# Designing a nanobody against a bacterial DUF309 protein

The target is a bacterial protein containing a DUF309 domain, short for domain of unknown function 309. The site combines a patch of helices and loops with a strand near the C-terminus.

Target sequence: MDALPLALRQGVEEFNRAYFFEAHETLEDLWRETHGPLRTFYQGLIQLAVGFYHLTNGNRRGAQNLLAKGLDKLEGFLPRCQEIDVAALYRDTRHWLERVKAAAPQETLAVDPAQLPKISWVRGEQITV

Starting nanobody (VHH) sequence: QVQLQESGGGLVQAGGSLRLSCAASGSLIGVQVEGWYRQAPGKQRELVAAIFNNGDTLYANSVKGRFTISRDNAANTVYLQMNSLKPEDTAVYYCNVYIILPGNPSYDYWGQGTQVTVSS

Here is the predicted structure of the unmutated complex.
């Protein structure tokens, strides 16, 4: 029975409230103490938090760069990792990334924080059939 | 419960093509993403391609432009068309179906795997 780190739960809660700067700080503290493959998973989450921070502050190039890097790291953790629905987070974030990439240089992106991706918890089993 | 039946693997010469199939049956409510993973001897399993429930697709960089994932919803079957095969594509290929049900239990169903061997 594996207990999830408290810092992970806190970082996810902050992320879901669109407190992206706080989320990245919380997840960086977790990342610093993490070894092995999960270090990359947390780095991916951090990069999404920083990417959405940039997006909500109007830095589209920063958002594009960080969201892309975060998605690259999360690919290895599809579809689920650490009781997190990585598939949903990946899909929803990629949707935003493509929107940012497609926007004209002068276009103002309407960023409603309530419409940004959420990190969802799932309980899971792997089943070989 | 979900059952998966993989097929289409085999031995093929470099430059050749194969089509893998993953037929799913049972309770398929809540499918979020379906995918193909592969594992070569001595290596970790890696994502090859995925198709999400909204139709979006994702490909590993090493297979972009050569492999195509598709879904036939009427047959509950996911296909992986593999063209321009290289020896480095040699691996056991696994079908994966990811399901979330009400109340947030989730299930990762894996097939038994099908061997793909690409000779030089």
């Amino acid at each position: 029975m594996d207990a999830l780190p408290l810092a992970l739960r806190q970082g996810v809660e902050e992320f879901n409230r669109a407190y992206f700067f706080e989320a990245h700080e919380t997840l960086e503290d977790l990342w610093r103490e993490t070894h092995g493959p999960l270090r990359t998973f947390y780095q991916g989450l951090i990069q999404l938090a920083v990417g959405f921070y940039h997006l909500t502050n109007g830095n589209r190039r920063g958002a594009q760069n960080l969201l892309a890097k975060g998605l690259d790291k999360l690919e290895g953790f599809l579809p689920r990792c650490q009781e997190i629905d990585v598939a949903a987070l990946y899909r929803d974030t990629r949707h935003w990334l493509e929107r940012v990439k497609a926007a004209a240089p002068q276009e103002t992106l309407a960023v409603d924080p309530a419409q940004l991706p959420k990190i969802s918890w799932v309980r899971g089993e792997q089943i070989t059939v | 419960q979900v059952q998966l039946q993989e097929s289409g693997g085999g031995l093929v010469q470099a430059g050749g093509s194969l089509r893998l199939s993953c037929a799913a049956s049972g309770s398929l409510i809540g499918v979020q993403v379906e995918g193909w993973y592969r594992q070569a001897p001595g290596k970790q399993r890696e994502l090859v391609a995925a198709i999400f429930n909204n139709g979006d697709t994702l490909y590993a960089n090493s297979v972009k432009g050569r492999f195509t994932i598709s879904r036939d919803n009427a047959a509950n079957t996911v296909y992986l068309q593999m063209n321009s095969l290289k020896p480095e594509d040699t691996a056991v290929y696994y079908c994966n179906v990811y399901i979330i049900l009400p109340g947030n239990p989730s299930y990762d169903y894996w097939g038994q795997g099908t061997q793909v061997t690409v000779s030089s």

Every structure and binding effect described here is computed, and none is measured in a laboratory. Residues are numbered sequentially along each chain, without an antibody numbering scheme.

In the starting model, the binder's third binding loop, CDR3, and the framework after it run alongside target Arg123 to Val129, joined to that stretch by backbone hydrogen bonds. CDR3 also covers target Pro79, Arg80 and Asp85, while CDR2 lies against the helix bearing target Ala87, Tyr90, Arg91 and Arg94. Each mutant is made from, and compared with, the working design, meaning the best one so far.

1. With p.Ile100Gln, predicted binding is reduced. Binder Ile100, in CDR3, rests against target Asp85 and Val122. Glutamine puts a polar amide in place of a branched hydrocarbon and may be a poorer neighbor for the valine. The mutant cannot be placed reliably on the target, so its own contacts are unknown, and the change is dropped.

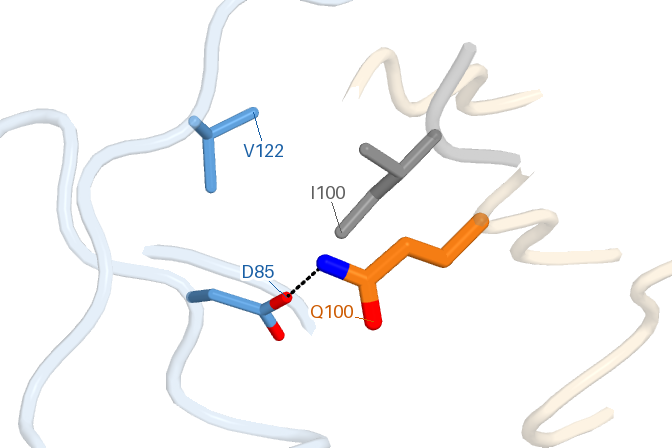
The p.Ile100Gln change, with the old side chain in gray, the new one in orange, and target Asp85 and Val122 in blue. Each close-up shows one of several predicted models, with close polar atoms joined by dashes; the discussion ignores those that don't recur across predictions.

2. The p.Gly103Pro mutant is inferior by the score. Binder Gly103 makes a hydrogen bond from the CDR3 backbone to target Arg123. Glycine allows backbone angles that the proline ring forbids, so the loop may lose the shape this bond needs. No dependable model of the complex emerges to confirm that, and glycine stays.

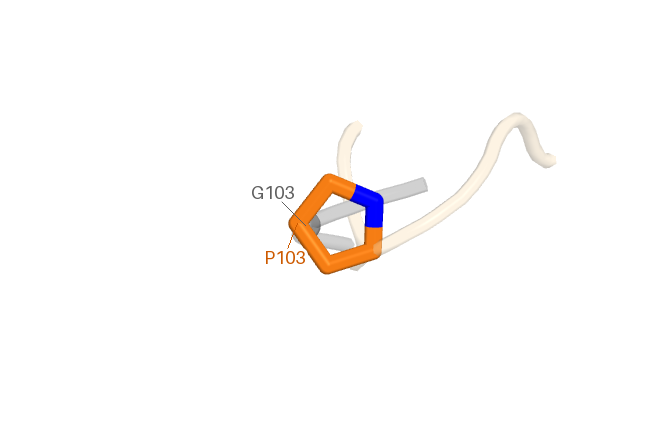
The p.Gly103Pro change, with no target residue near enough to be drawn.

3. Predicted binding is reduced by p.Tyr107His. Binder Tyr107 sits in the strand-like part of CDR3 and leans on target Ile127. Histidine's smaller, more polar ring might cover that hydrophobic side chain less well, although the mutant's position on the target is uncertain. The working design keeps its tyrosine.

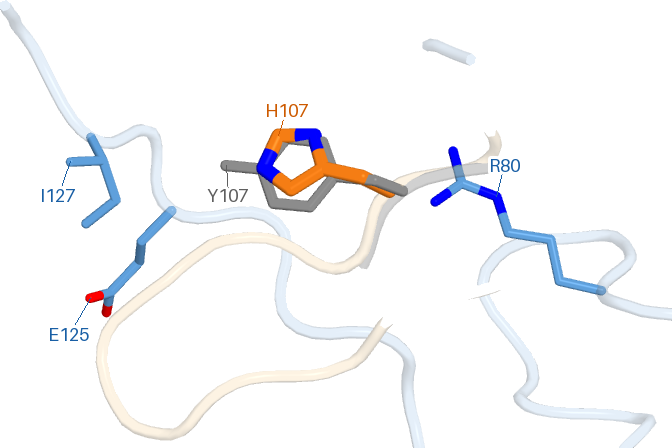
The p.Tyr107His change beside target Arg80, Glu125 and Ile127.

4. Introducing p.Tyr98Pro gives a mutant that is inferior by the score. Near the start of CDR3, binder Tyr98 spreads across target Pro79, Arg80, Asp85 and Ala87. Proline removes both the broad aromatic ring and a backbone NH, and either loss could matter. The modelled complex is too uncertain to tell, and the change is discarded.

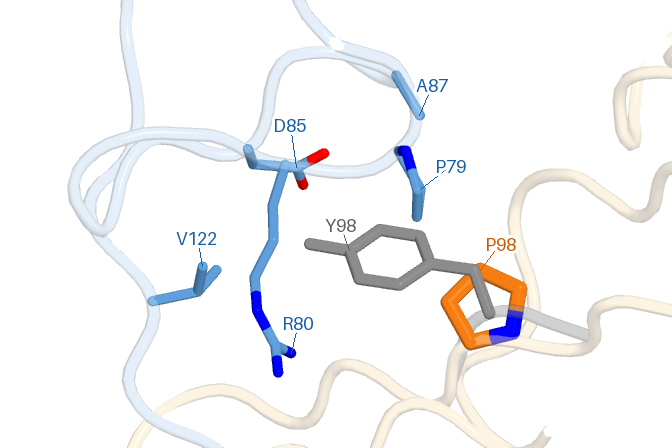
The p.Tyr98Pro change among target Pro79, Arg80, Asp85, Ala87 and Val122.

5. For p.Ser106Trp/p.Tyr109Asp, both in CDR3, predicted binding is reduced. Binder Ser106 hydrogen-bonds to target Arg80, touches Val122 and pairs with the backbone of Arg123 and Glu125. Binder Tyr109 lies against target Ile127 and Val129. Tryptophan may crowd the first site, and aspartate would bring charge to the hydrophobic second. With both made together and no reliable bound structure, neither can be singled out, and neither is kept.

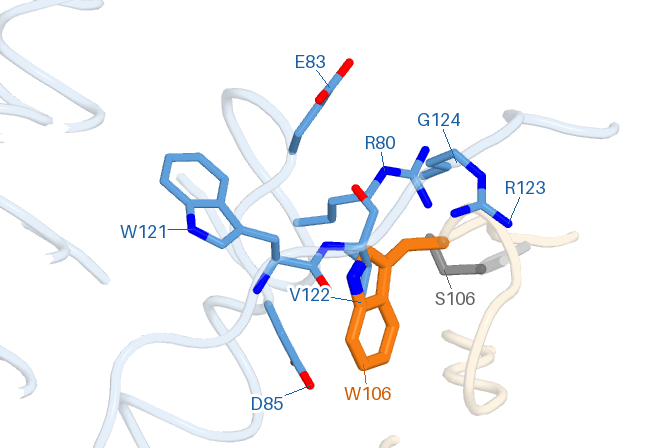
The p.Ser106Trp change, laid onto the working design's pose, with nearby target residues including Arg80, Asp85, Val122 and Arg123.

6. The p.Gly103Ala mutant is inferior by the score and is set aside. It adds just a methyl group where the binder backbone bonds to target Arg123, yet yields no trustworthy placement. Taken with the proline result, this suggests that the loop relies on glycine's backbone freedom.

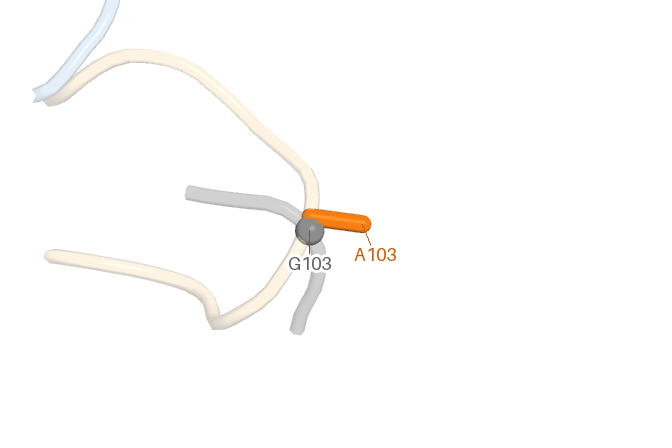
The p.Gly103Ala change, laid onto the working design's pose, with no target residue within drawing range.

7. With p.Leu58Trp, predicted binding is reduced. Binder Leu58, in CDR2, sits against target Glu75 and Tyr90. The much larger indole ring may not fit there, though the mutant's contacts cannot be established. Leucine remains in the working design.

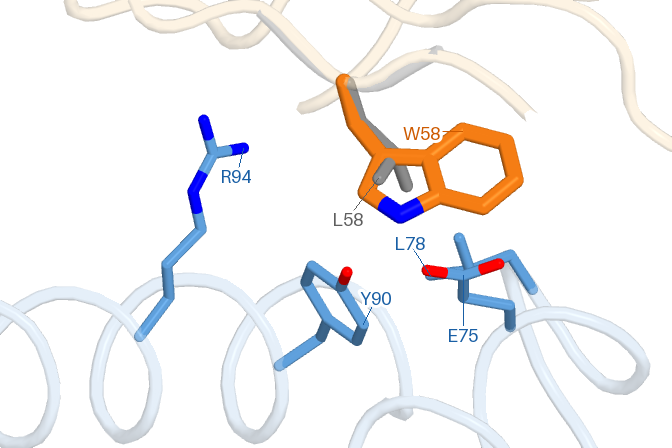
The p.Leu58Trp change, overlaid on the working design's pose, near target Glu75, Leu78, Tyr90 and Arg94.

8. The pair p.Tyr98Thr/p.Tyr107Leu is inferior by the score. CDR3 loses the ring that covers target Pro79, Arg80, Asp85 and Ala87, along with the ring that meets target Ile127. The smaller replacements plausibly cover less surface, but the bound arrangement is unresolved and their effects cannot be separated. Both tyrosines stay.

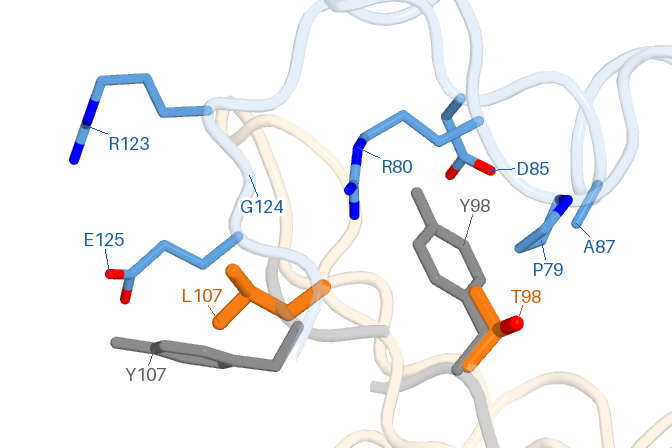
The p.Tyr98Thr/p.Tyr107Leu changes, laid onto the working design's pose, with target residues including Pro79, Arg80, Asp85, Ala87 and Glu125.

9. After p.Asp108Gly, predicted binding is reduced. Binder Asp108, in CDR3, forms a salt bridge with target Arg80, contacts Pro79 and Gln126, and pairs with the backbone of Glu125 and Ile127. Glycine cannot make the salt bridge and may also loosen the paired strand. The mutant has no convincing placement and is not kept.

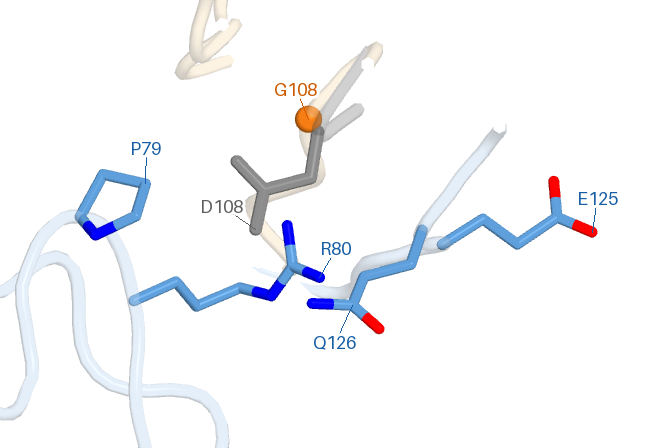
The p.Asp108Gly change, overlaid on the working design's pose, with target Pro79, Arg80, Glu125 and Gln126.

10. Combining p.Thr57Trp/p.Tyr107Glu gives a mutant that is inferior by the score. Binder Thr57, in CDR2, bonds to target Arg94 through its backbone, so a bulky side chain offers no obvious help. Glutamate at binder position 107 replaces the ring beside target Ile127 and could repel target Glu125. Without a dependable structure these remain possibilities, and both changes are dropped.

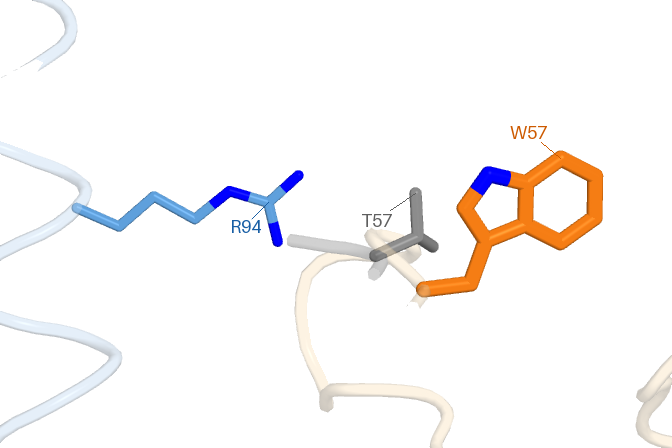
The p.Thr57Trp change next to target Arg94.

11. With p.Pro105Arg, predicted binding is greatly improved. This CDR3 position only grazes target Arg123, whether it holds proline or arginine. Elsewhere, binder Asn104 gains contact with target Val122, and binder Ile100 eases away from target Asp85. These shifts do not explain so large a gain. One possibility is that removing proline lets the neighboring backbone settle against the target strand. The mutant becomes the working design.

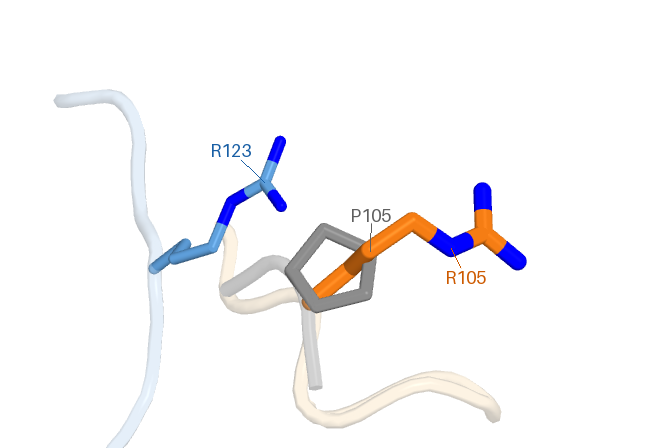
The p.Pro105Arg change beside target Arg123.

12. The p.Leu58Val mutant is superior by the score. In CDR2, valine keeps leucine's contacts with target Glu75 and Tyr90, while binder Asp108 loses its contact with target Pro79. No new interaction accounts for the gain. Since tryptophan fared worse here, a compact side chain may simply fit this surface more easily. Val58 is carried forward with Arg105.

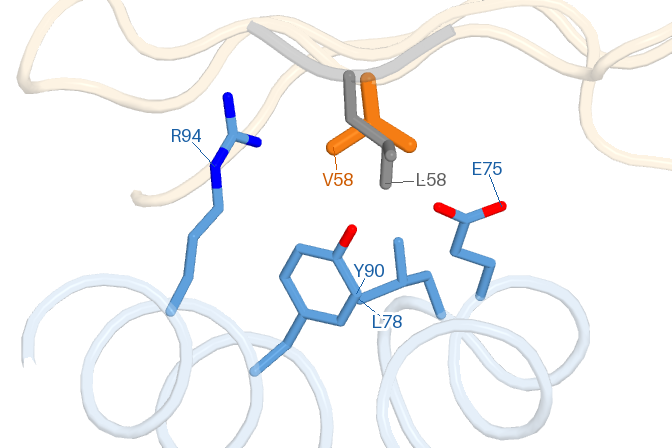
The p.Leu58Val change with target Glu75, Leu78, Tyr90 and Arg94.

13. Predicted binding is improved by p.Val33Met/p.Ile100Val. Binder Val33, in CDR1, scarcely reaches target Pro79 and Ala87, whereas the longer methionine settles against both and against Leu78. Binder position 100 only brushes target Asp85 and Val122, before and after. Target Arg91 gains a hydrogen bond from binder Gln32 and renewed contact with binder Asn54, while binder Trp110 loses contact with target Gln126. Methionine filling a hydrophobic patch is a plausible explanation, but neither change is tested alone. Both enter the working design.

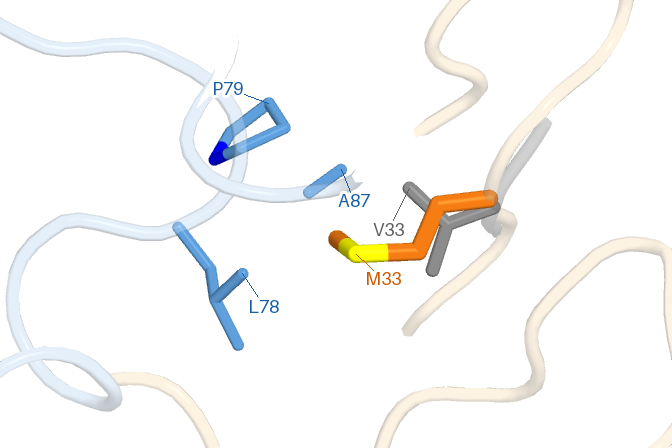
The p.Val33Met change near target Leu78, Pro79 and Ala87.

14. With p.Tyr98Leu, predicted binding is greatly reduced. In the working design, binder Tyr98 covers target Pro79, Arg80, Asp85 and Ala87, and also hydrogen-bonds to Asp85. Leucine retains only the Pro79 contact. Gains elsewhere do not compensate: binder Gln32 bonds to target Asp85, and binder Tyr107 and Trp110 meet target Ile127 and Gln126, respectively. The site appears to favor a broad ring with a polar tip, consistent with the proline and threonine mutants. Tyrosine is retained.

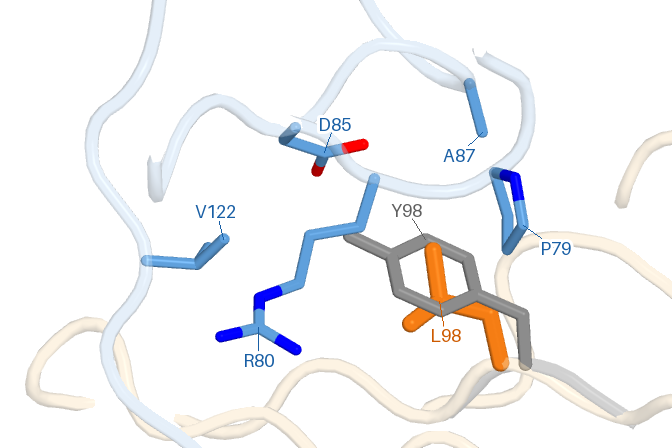
The p.Tyr98Leu change among target Pro79, Arg80, Asp85, Ala87 and Val122.

15. The p.Asn96Arg change leaves predicted binding essentially unchanged. At the base of CDR3, binder Asn96 only skims target Pro79, while arginine lies against it and hydrogen-bonds to the backbone of target Leu78. Meanwhile, binder Leu4 loses contact with target Val129, binder Met33 loses target Ala87, and binder Asp108 loses its backbone bond to target Glu125. The gains and losses seem to cancel, and the change is not adopted.

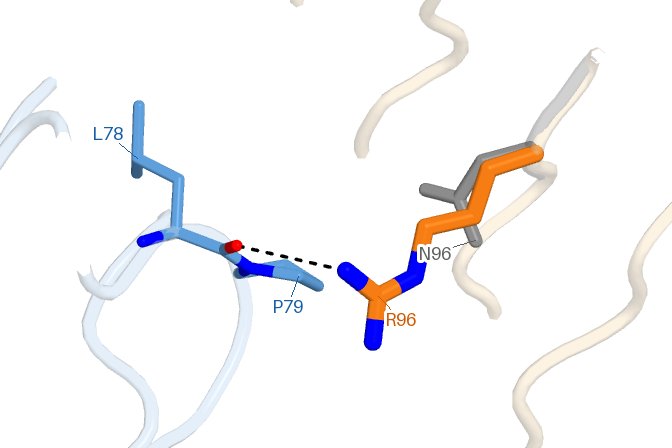
The p.Asn96Arg change beside target Leu78 and Pro79.

The best design overall carries p.Val33Met/p.Leu58Val/p.Ile100Val/p.Pro105Arg. It is far superior to the starting nanobody by the score, and its interface is predicted with confidence.

Final sequence: QVQLQESGGGLVQAGGSLRLSCAASGSLIGVQMEGWYRQAPGKQRELVAAIFNNGDTVYANSVKGRFTISRDNAANTVYLQMNSLKPEDTAVYYCNVYIVLPGNRSYDYWGQGTQVTVSS

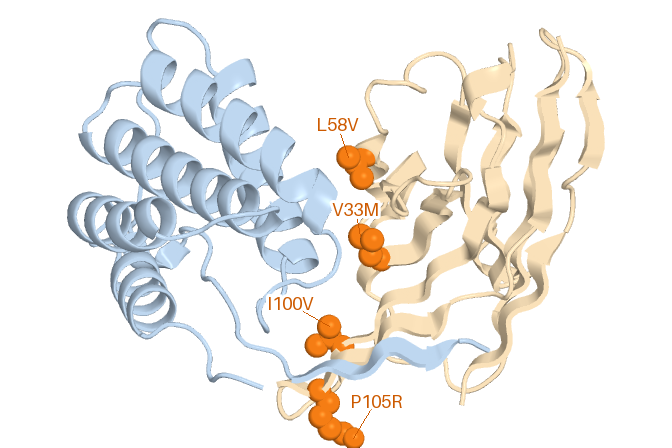
The whole final complex, with the target in pale blue, the binder in pale orange, and side chains that differ from the start as orange spheres.

For this target, the predictions favor a binder that pairs backbone to backbone with the C-terminal strand, here through binder Asn104, Ser106, Asp108 and Trp110. Along that stretch, the small polar Ser106 and acidic Asp108 engage target Arg80, and aromatic Tyr109 covers target Ile127 and Val129. Tyrosine is also preferred at binder position 107, which meets target Glu125 in the final model. Just upstream, the binder does best with glycine at 103 and arginine in place of proline at 105, possibly for reasons of loop shape.

On the helix and loop patch, the predictions strongly favor binder Tyr98, with its broad ring and hydrogen bond to target Asp85. Binder Phe52 supplies further aromatic surface, and polar Gln32 and Asn53 bond to target Arg91. A compact hydrophobic residue suits binder position 58, and the longer methionine at 33 is favored at least in combination with Val100.

The models argue against replacing binder Tyr98, Gly103 or Tyr107, stripping the side chain from Asp108, or adding bulk at 58. Tryptophan at 57 or 106 and acidic residues at 107 or 109 also look unfavorable, though that evidence comes only from paired changes.